Design review of a nanobody against a bacterial nucleotidyltransferase

The target was a bacterial nucleotidyltransferase: MKLTLQDVVRVVKDNETEIRKFGVQEVYIFGSVARGDSTSSSDVDIFVEFGPSGCDFFTLYDLEKFLEQKLQTRVDVGTKRALHPLLKDKIMREAVRVA

The starting nanobody, numbered sequentially along its chain, was: QVQLVESGGGLVQAGGSLRLSCAVSGRVRGIYAPGWFRQAPGKEREFVATIIRLLSFQLYADSVKGRFTISRDTAKNMVFLQMNSLKIEDTALYYCAVKLFSDDPDVESADKYVYWGQGTQVTVSS

This is the structural model for those sequences.
Amino acid sequence: MKLTLQDVVRVVKDNETEIRKFGVQEVYIFGSVARGDSTSSSDVDIFVEFGPSGCDFFTLYDLEKFLEQKLQTRVDVGTKRALHPLLKDKIMREAVRVA
Amino acid sequence: QVQLVESGGGLVQAGGSLRLSCAVSGRVRGIYAPGWFRQAPGKEREFVATIIRLLSFQLYADSVKGRFTISRDTAKNMVFLQMNSLKIEDTALYYCAVKLFSDDPDVESADKYVYWGQGTQVTVSS
């Protein structure tokens, strides 16, 4: 089953309180879901912003698994700070802020 | 906790092709990017290619761009390096390596990678 941007936005908003407990301040959707050209095999691409102290990799991993459980598909979670410079402009142009 | 085992190296004539494989096992959590590095005798270990997990974004060293292709099979925890149009200058010990997540997007510096395989030798003859 293909997920639309609207589907992902609904799940993120429905779980916003729990997502913020991970220390997340901002959530963005990008990639094929944000562009509207996803397929049933597409990952859901998300990047988040934490507070000034950043995050550790265990927190990011646990957030990713939480979102995979709620979306019932593979989710790739990154941070704004870790976006590679060659990808950053592309990602920021297509990103949709959800929270 | 992560173990890397390379295979597929060998002796090949210039212009030929080889495909390197890297099996990634153990506790596979928080991988930012697997990659390939190489080291020729008397030289520093140099970046060859990486595939950043986010968007499966591929990066290559200028010296191999257009000739080498990195790929992965996430279901099997495998990383591959297809090497075409091999040159004598490609002769080196090739290492598979893994960078874990951090807030640092640098994927080309060897010191950013925390797990390394033992390497597989590629020798290109005239």
């Amino acid at each position: 089953m293909k997920l639309t941007l609207q589907d992902v936005v609904r799940v993120v908003k429905d779980n916003e309180t729990e997502i913020r407990k991970f220390g997340v301040q901002e959530v963005y959707i990008f990639g094929s879901v944000a562009r509207g050209d996803s397929t049933s095999s597409s990952d859901v691409d998300i990047f988040v912003e934490f507070g000034p102290s950043g995050c550790d990799f265990f927190t990011l991993y646990d957030l990713e698994k939480f979102l995979e459980q709620k979306l019932q598909t593979r989710v790739d979670v990154g941070t704004k700070r870790a976006l590679h410079p060659l990808l950053k402009d592309k990602i920021m142009r297509e990103a949709v802020r959800v929270a | 906790q992560v173990q890397l085992v390379e295979s597929g190296g060998g002796l090949v004539q210039a212009g030929g092709s080889l495909r390197l494989s890297c099996a990634v096992s153990g506790r596979v959590r928080g991988i930012y990017a697997p990659g390939w590095f190489r080291q020729a005798p008397g030289k520093e270990r140099e970046f060859v290619a990486t595939i950043i997990r986010l968007l499966s974004f591929q990066l290559y060293a200028d010296s191999v761009k257009g000739r080498f292709t990195i790929s992965r099979d996430t279901a099997k925890n495998m990383v591959f390096l297809q090497m075409n149009s091999l040159k004598i200058e490609d002769t080196a010990l090739y290492y598979c390596a893994v960078k874990l997540f951090s807030d640092d997007p640098d994927v080309e510096s060897a010191d950013k990678y925390v797990y390394w395989g033992q390497g597989t030798q590629v020798t290109v003859s005239s």

All structures and binding changes were computed predictions, not laboratory measurements.

The first variant made the swap P105W in CDR3, where the binder's Pro105 rested against the target's Ala82 and Pro85. The swap neither helped nor hurt predicted binding. The tryptophan kept both neighbours and added the target's His84, while the binder's Phe101 came away from target Thr79. There seemed to be room for a large ring but no net reward, and the starting design remained the running best.

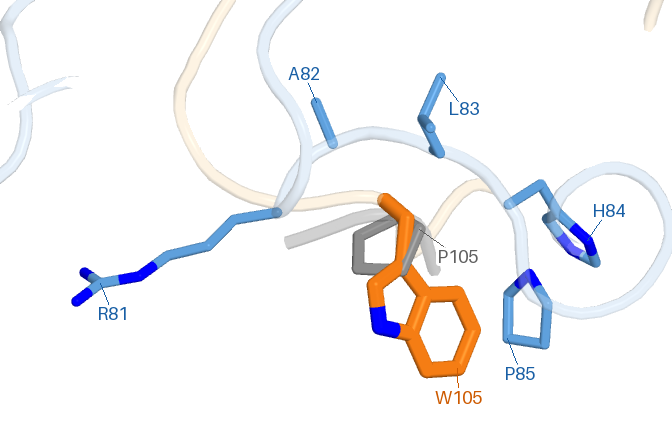
P105W beside target Ala82, His84 and Pro85, with the old side chain gray, the new one orange and the target's residues blue. Here and below, any dashes link polar atoms that lie close in one sampled model; some don't hold up in repeat predictions, and the text doesn't count them.

R29Y/L59T replaced Arg29 in CDR1, which lay against the target's Tyr61, and Leu59 in CDR2, which lay against its His84. Modelled binding was far worse than that of the running best. The variant could not be placed reliably on the target, so the loss could not be traced to either swap.

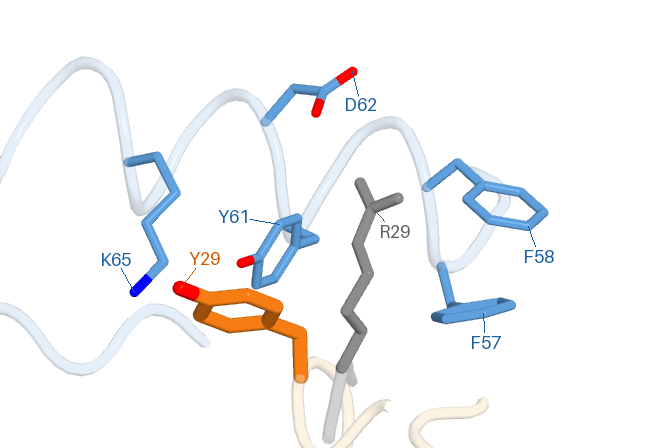
R29Y near target Phe57, Tyr61 and Lys65, with the variant laid onto the earlier design's pose.

R29F/G30I changed the same arginine together with Gly30, which only grazed the target's Phe57 and Tyr61. With this pair, the binder was expected to bind about as tightly as before. Phe29 settled on the target's Phe57 and Phe58, Ile30 met its Phe57, Leu60 and Tyr61, and the binder's Arg53 gained a hydrogen bond to the backbone of target Val77. The extra hydrophobic contact brought no evident benefit, and the pair was not kept.

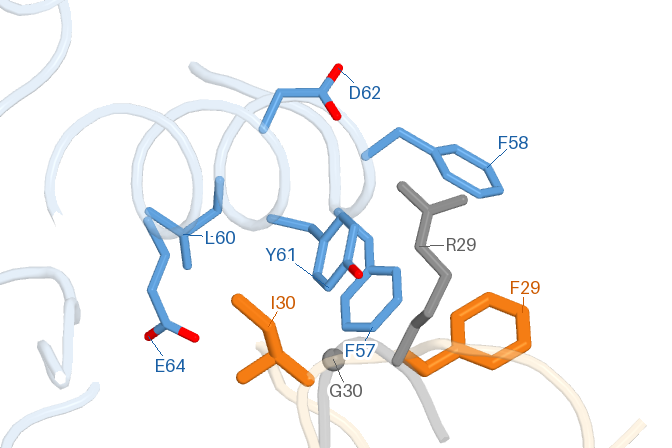
R29F/G30I with target Phe57, Phe58, Leu60 and Tyr61.

V107N put an amide in place of a CDR3 valine that lightly brushed the target's His84. The predicted affinity trailed that of the running best by a wide margin, and no dependable bound arrangement emerged. So faint a contact did not explain the loss, although the valine may have helped shape the loop.

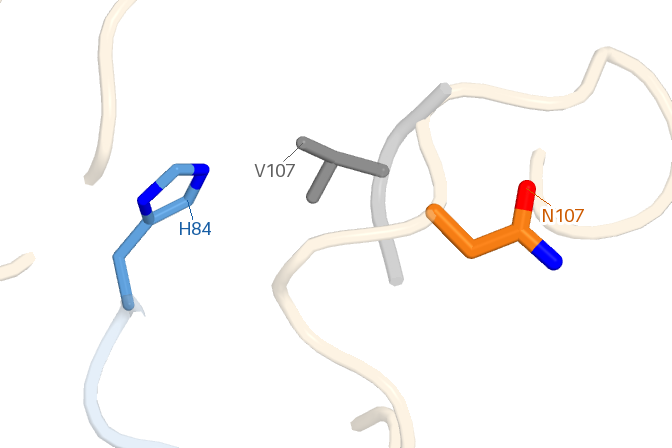
V107N next to target His84.

L55A/S56N altered two CDR2 neighbours: Leu55 sat against the target's Phe30, Asp45 and Ile91, while Ser56 had no consistent contact. The pair helped predicted binding and became the running best. Ala55 only skimmed the target's Phe30, Asp45 and Leu87, and Asn56 remained without a steady partner. A smaller side chain may have let the loop sit more comfortably beside the charged Asp45, but this variant could not divide the credit between the swaps.

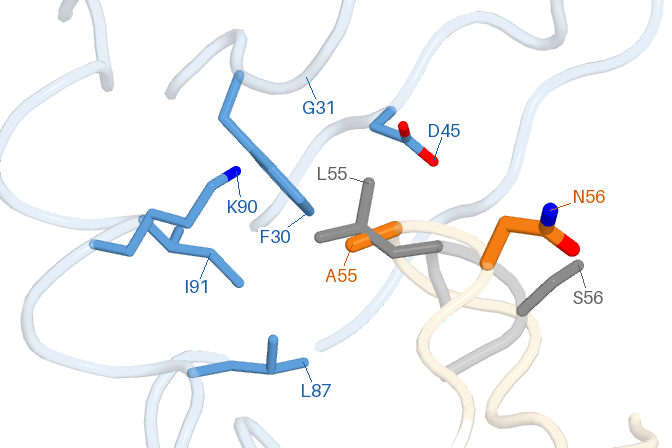
L55A/S56N with target Phe30, Asp45, Leu87 and Ile91.

L59Y/P105F introduced two aromatic rings, at Leu59, now in light contact with the target's His84 and Leu86, and at Pro105, which leaned on its Pro85. Computed binding was much worse than that of the running best, with no trustworthy placement of the binder. Since position 105 had tolerated tryptophan, the tyrosine was the likelier culprit, though it was not tested alone.

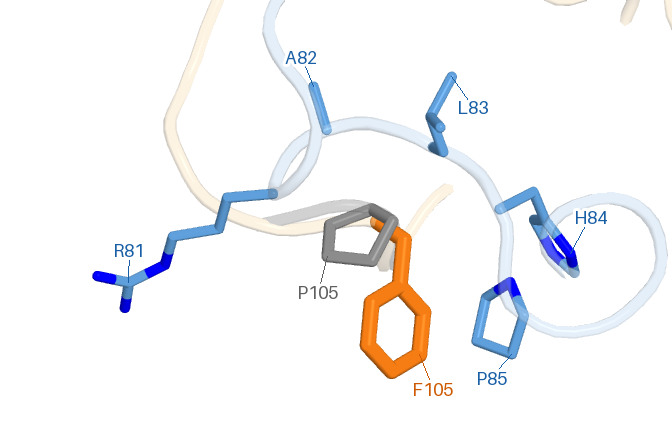
P105F beside target Ala82, His84 and Pro85.

F101L trimmed the CDR3 residue that pressed on the target's Phe57 and Leu60. With this swap, the binder was expected to bind more tightly, and it was carried forward. Leucine kept both hydrophobic contacts. Elsewhere, the binder's Arg29 left target Tyr61 to lie against the like-charged Arg74 and hydrogen bond to the backbone of Val75, and the binder's Pro105 left target Pro85. The smaller, aliphatic side chain probably fitted the patch better and let the surrounding loops resettle.

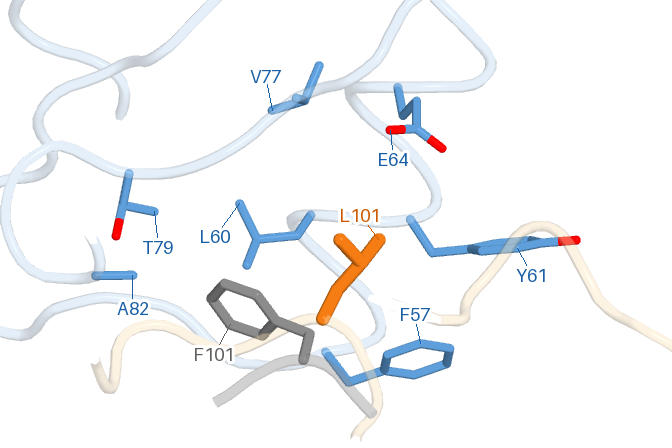
F101L among target Phe57, Leu60, Tyr61 and Val77.

R29I/S102T changed CDR1 and CDR3 together. Arg29 by then formed salt bridges with the target's Glu64, Glu68 and Asp76, besides its contacts with Arg74 and Val75, while the binder's Ser102 grazed target Leu60, Thr79 and Ala82. The modelled affinity fell short of that of the running best. Ile29 lay on the target's Phe57 and Tyr61 but could form no salt bridges, and Thr102 brushed only its Ala82. Other binder residues gained contacts with target Asp45 and Pro85 and lost them with Val77 and Cys55. The missing charge was a plausible cost, but either swap could have contributed.

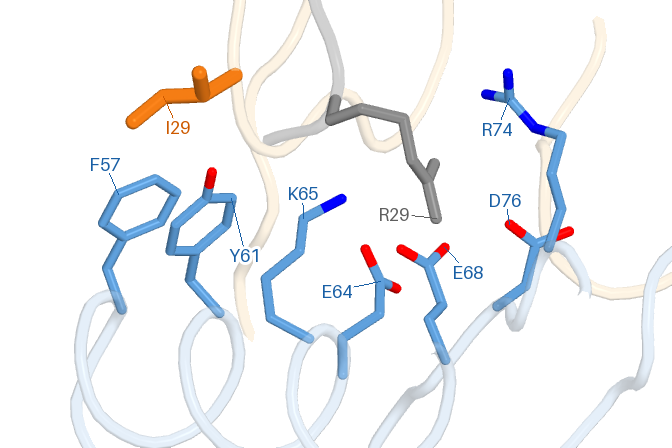
R29I with target Phe57, Tyr61, Glu64, Glu68 and Asp76.

S102T was then made alone, at the serine bordering the target's Leu60, Thr79 and Ala82. It hurt predicted binding. Threonine kept the same faint contacts, while the binder's Arg29 lost its salt bridge to target Asp76. The branched side chain may have strained the CDR3 backbone, and it could have accounted for some of the preceding loss.

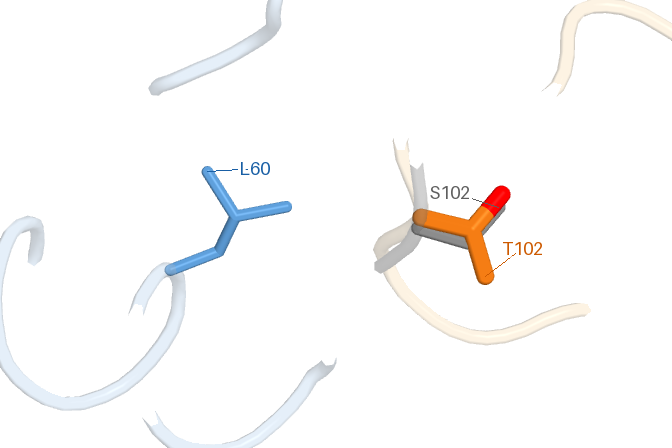
S102T next to target Leu60.

R53K exchanged one positive CDR2 residue for another. Arg53 formed salt bridges with the target's Glu64 and Asp76 and a hydrogen bond to the backbone of its Val77. Predicted binding after the swap was better than that of the running best, and the lysine was kept. Lys53 itself only skimmed the target's Asp45 and Asp76. However, the binder's Leu54 gained contact with target Val77, and its Arg29 moved from the target's Glu64 and Arg74 to Tyr61 and Lys65. The benefit was probably indirect, with better packing and less repulsion between arginines outweighing the lost salt bridges.

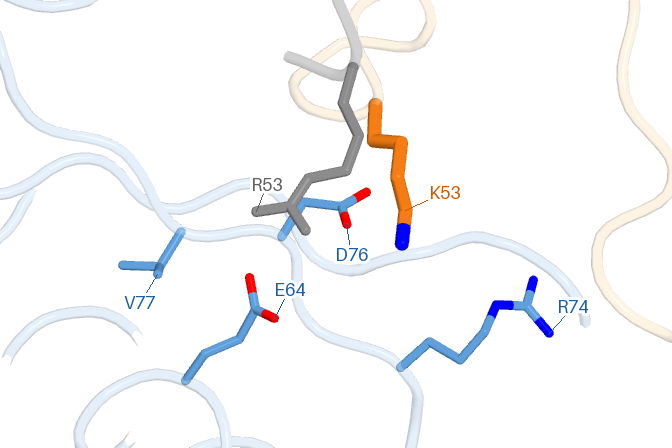
R53K with target Glu64, Arg74, Asp76 and Val77.

L100V/L101W changed two CDR3 leucines that both touched the target's Phe57, with Leu101 also reaching its Leu60. The binder was expected to bind far less tightly. Val100 lost steady contact, and Trp101 found no new partners. The binder's Lys53 paired with target Glu64 and Asp76, but its Arg29 lost target Lys65 and Glu68, and its Leu54 lost target Val77. Shortening one side chain while enlarging the next likely disturbed the fit well beyond CDR3.

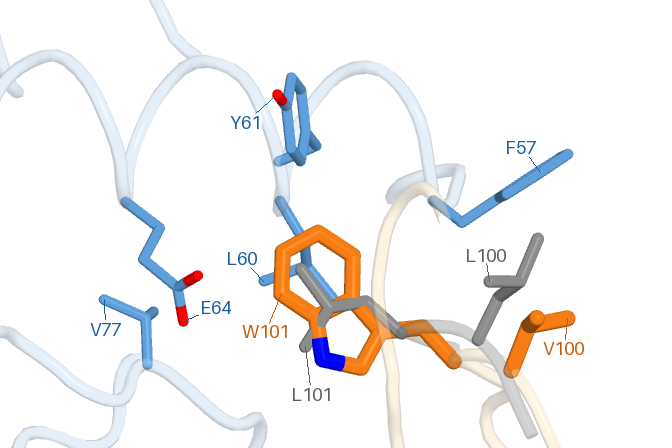
L100V/L101W among target Phe57, Leu60, Tyr61 and Val77.

L59W enlarged the CDR2 leucine that rested on the target's His84. The computed affinity trailed that of the running best. Tryptophan kept His84 and added the target's Leu86, so the contacts did not account for the loss; the rigid ring may have fitted less comfortably than leucine.

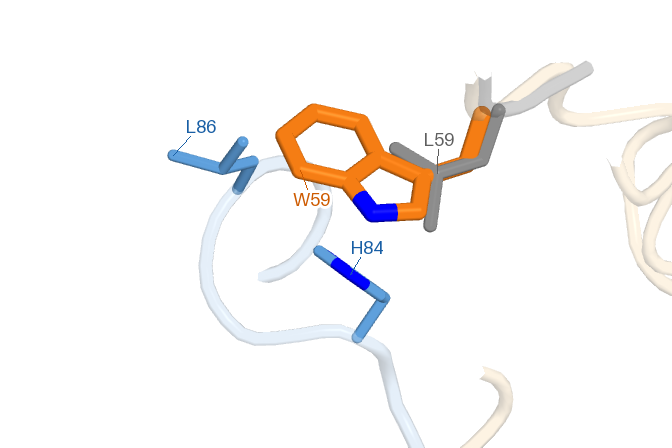
L59W beside target His84 and Leu86.

D103E lengthened a CDR3 acid that lay against the target's Cys55, Thr79 and Arg81 and hydrogen bonded to Thr79. The swap made little difference to predicted binding and was not adopted. Glutamate kept those contacts and added hydrogen bonds with the backbone of target Cys55 and Ala82, while the binder's Pro105 regained target Pro85. The cost of ordering a more flexible side chain may have offset these gains.

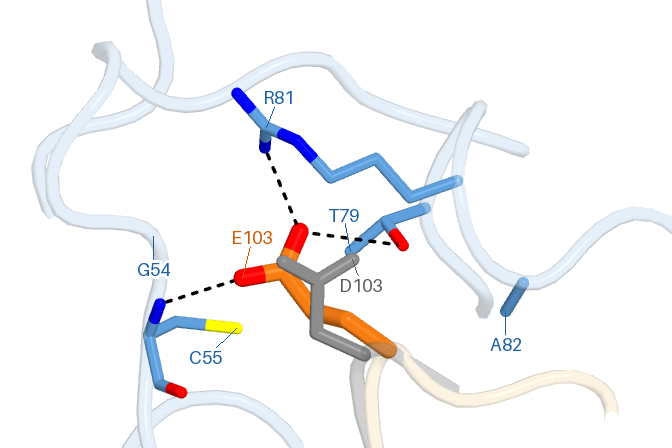
D103E with target Cys55, Thr79, Arg81 and Ala82.

A55M placed a long side chain at the binder's Ala55, whose backbone now hydrogen bonded to the target's Asp45. Modelled binding was worse than that of the running best. Methionine reached the target's Phe30 and Ile91, as the original leucine had, but the hydrogen bond was gone. Together with L55A/S56N, this suggested that close backbone approach mattered more here than hydrophobic bulk.

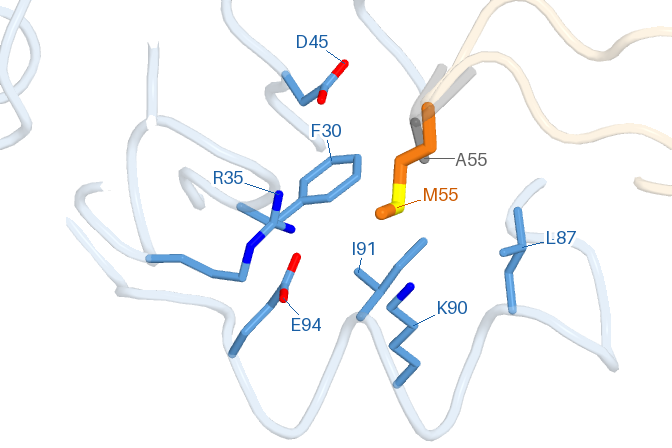
A55M with target Phe30, Asp45 and Ile91.

G30N added a side chain to the CDR1 glycine that grazed the target's Phe57, Tyr61 and Glu64. The binder was expected to bind much more weakly. Asn30 lay against the target's Phe57 and Tyr61, and the binder's Lys53 and Pro105 picked up contacts, but its Arg27 lost target Tyr61 and its Arg29 lost target Lys65 and Glu68. Isoleucine had been tolerated here alongside R29F, so size alone seemed an unlikely cause. A polar amide on an aromatic surface may have displaced the neighbouring arginines without compensating for them.

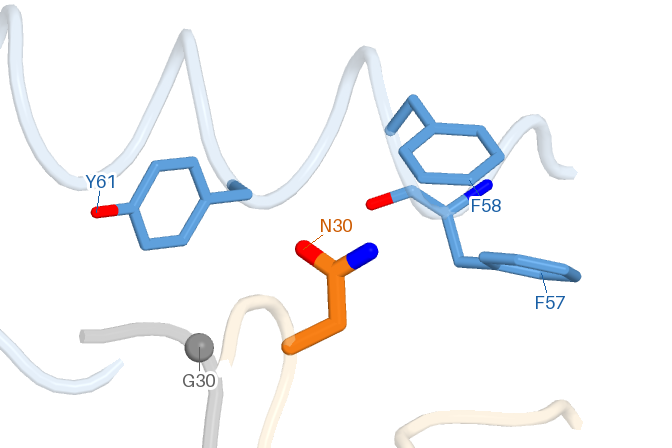
G30N beside target Phe57, Phe58 and Tyr61.

R29I/D103E replaced Arg29, which lay along the target's Tyr61 and Lys65 and paired with Glu68, and the binder's Asp103, which met target Cys55, Thr79 and Arg81. The predicted affinity was below that of the running best. Glu103 repeated its earlier contacts and added a salt bridge to target Arg81, but Ile29 held only target Tyr61, which the binder's Arg27 no longer reached. Because D103E alone had been neutral, the loss most likely came from removing Arg29 and its salt bridge.

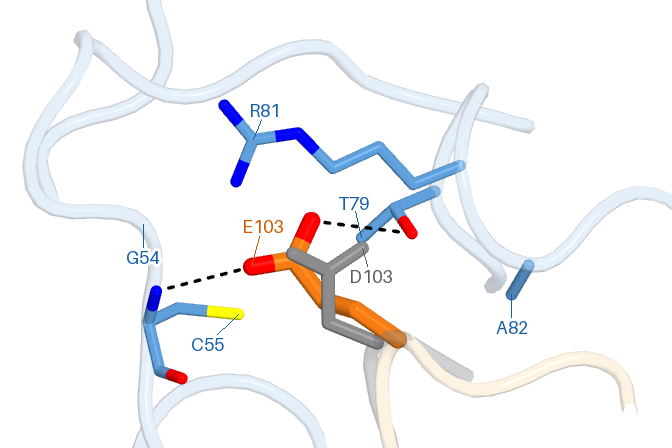
D103E among target Gly54, Cys55, Thr79, Arg81 and Ala82.

A33G/L101W changed Ala33 in CDR1, which had no lasting target contact, and Leu101, which sat on the target's Phe57 and Leu60. The pair hurt predicted binding severely, leaving no reliable picture of the complex. Both variants carrying Trp101 had fared very poorly, hinting that it was too large, but it was never isolated, and the glycine could also have loosened CDR1.

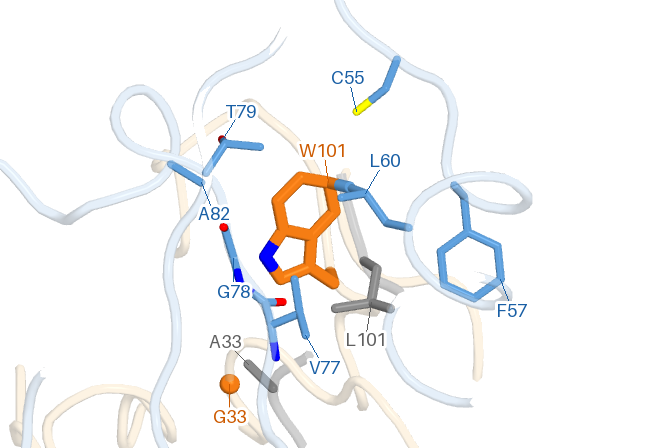
A33G/L101W with target Phe57, Leu60, Val77 and Thr79.

The best design overall carried L55A/S56N, F101L and R53K: QVQLVESGGGLVQAGGSLRLSCAVSGRVRGIYAPGWFRQAPGKEREFVATIIKLANFQLYADSVKGRFTISRDTAKNMVFLQMNSLKIEDTALYYCAVKLLSDDPDVESADKYVYWGQGTQVTVSS

Its predicted binding was far better than that of the starting nanobody, although the modelled interface was only moderately certain.

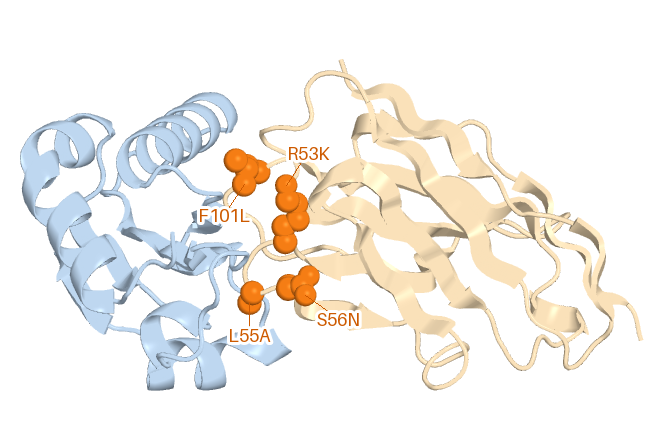
The whole final complex, with the target pale blue, the binder pale orange and the side chains changed by R53K/L55A/S56N/F101L as orange spheres.

Taken together, the predictions favored medium-sized aliphatic side chains on the target's Phe57 and Leu60 patch, supplied by the binder's Leu100 and Leu101. Either acid suited binder position 103, facing target Thr79 and Arg81. In CDR1, the preferred arrangement had Arg27 and Arg29 on target Tyr61, Arg29 also paired with target Glu68, and Tyr32 hydrogen bonded to the backbone of target Ala82.

In CDR2, the predictions favored lysine over arginine at 53, with Leu54 against target Phe30 and Val77 and a small residue at 55 whose backbone could reach target Asp45. The binder's hydrophobic Ile52, Phe57 and Leu59 covered the target's His84, Leu86 and Leu87.

The binder changes to avoid, on these predictions, were extra bulk at 55 or 59, asparagine at 30 or 107, threonine at 102 and, less certainly, isoleucine at 29 and tryptophan at 101. Added contacts alone were a poor guide: every predicted improvement included a swap to a smaller side chain of similar chemistry.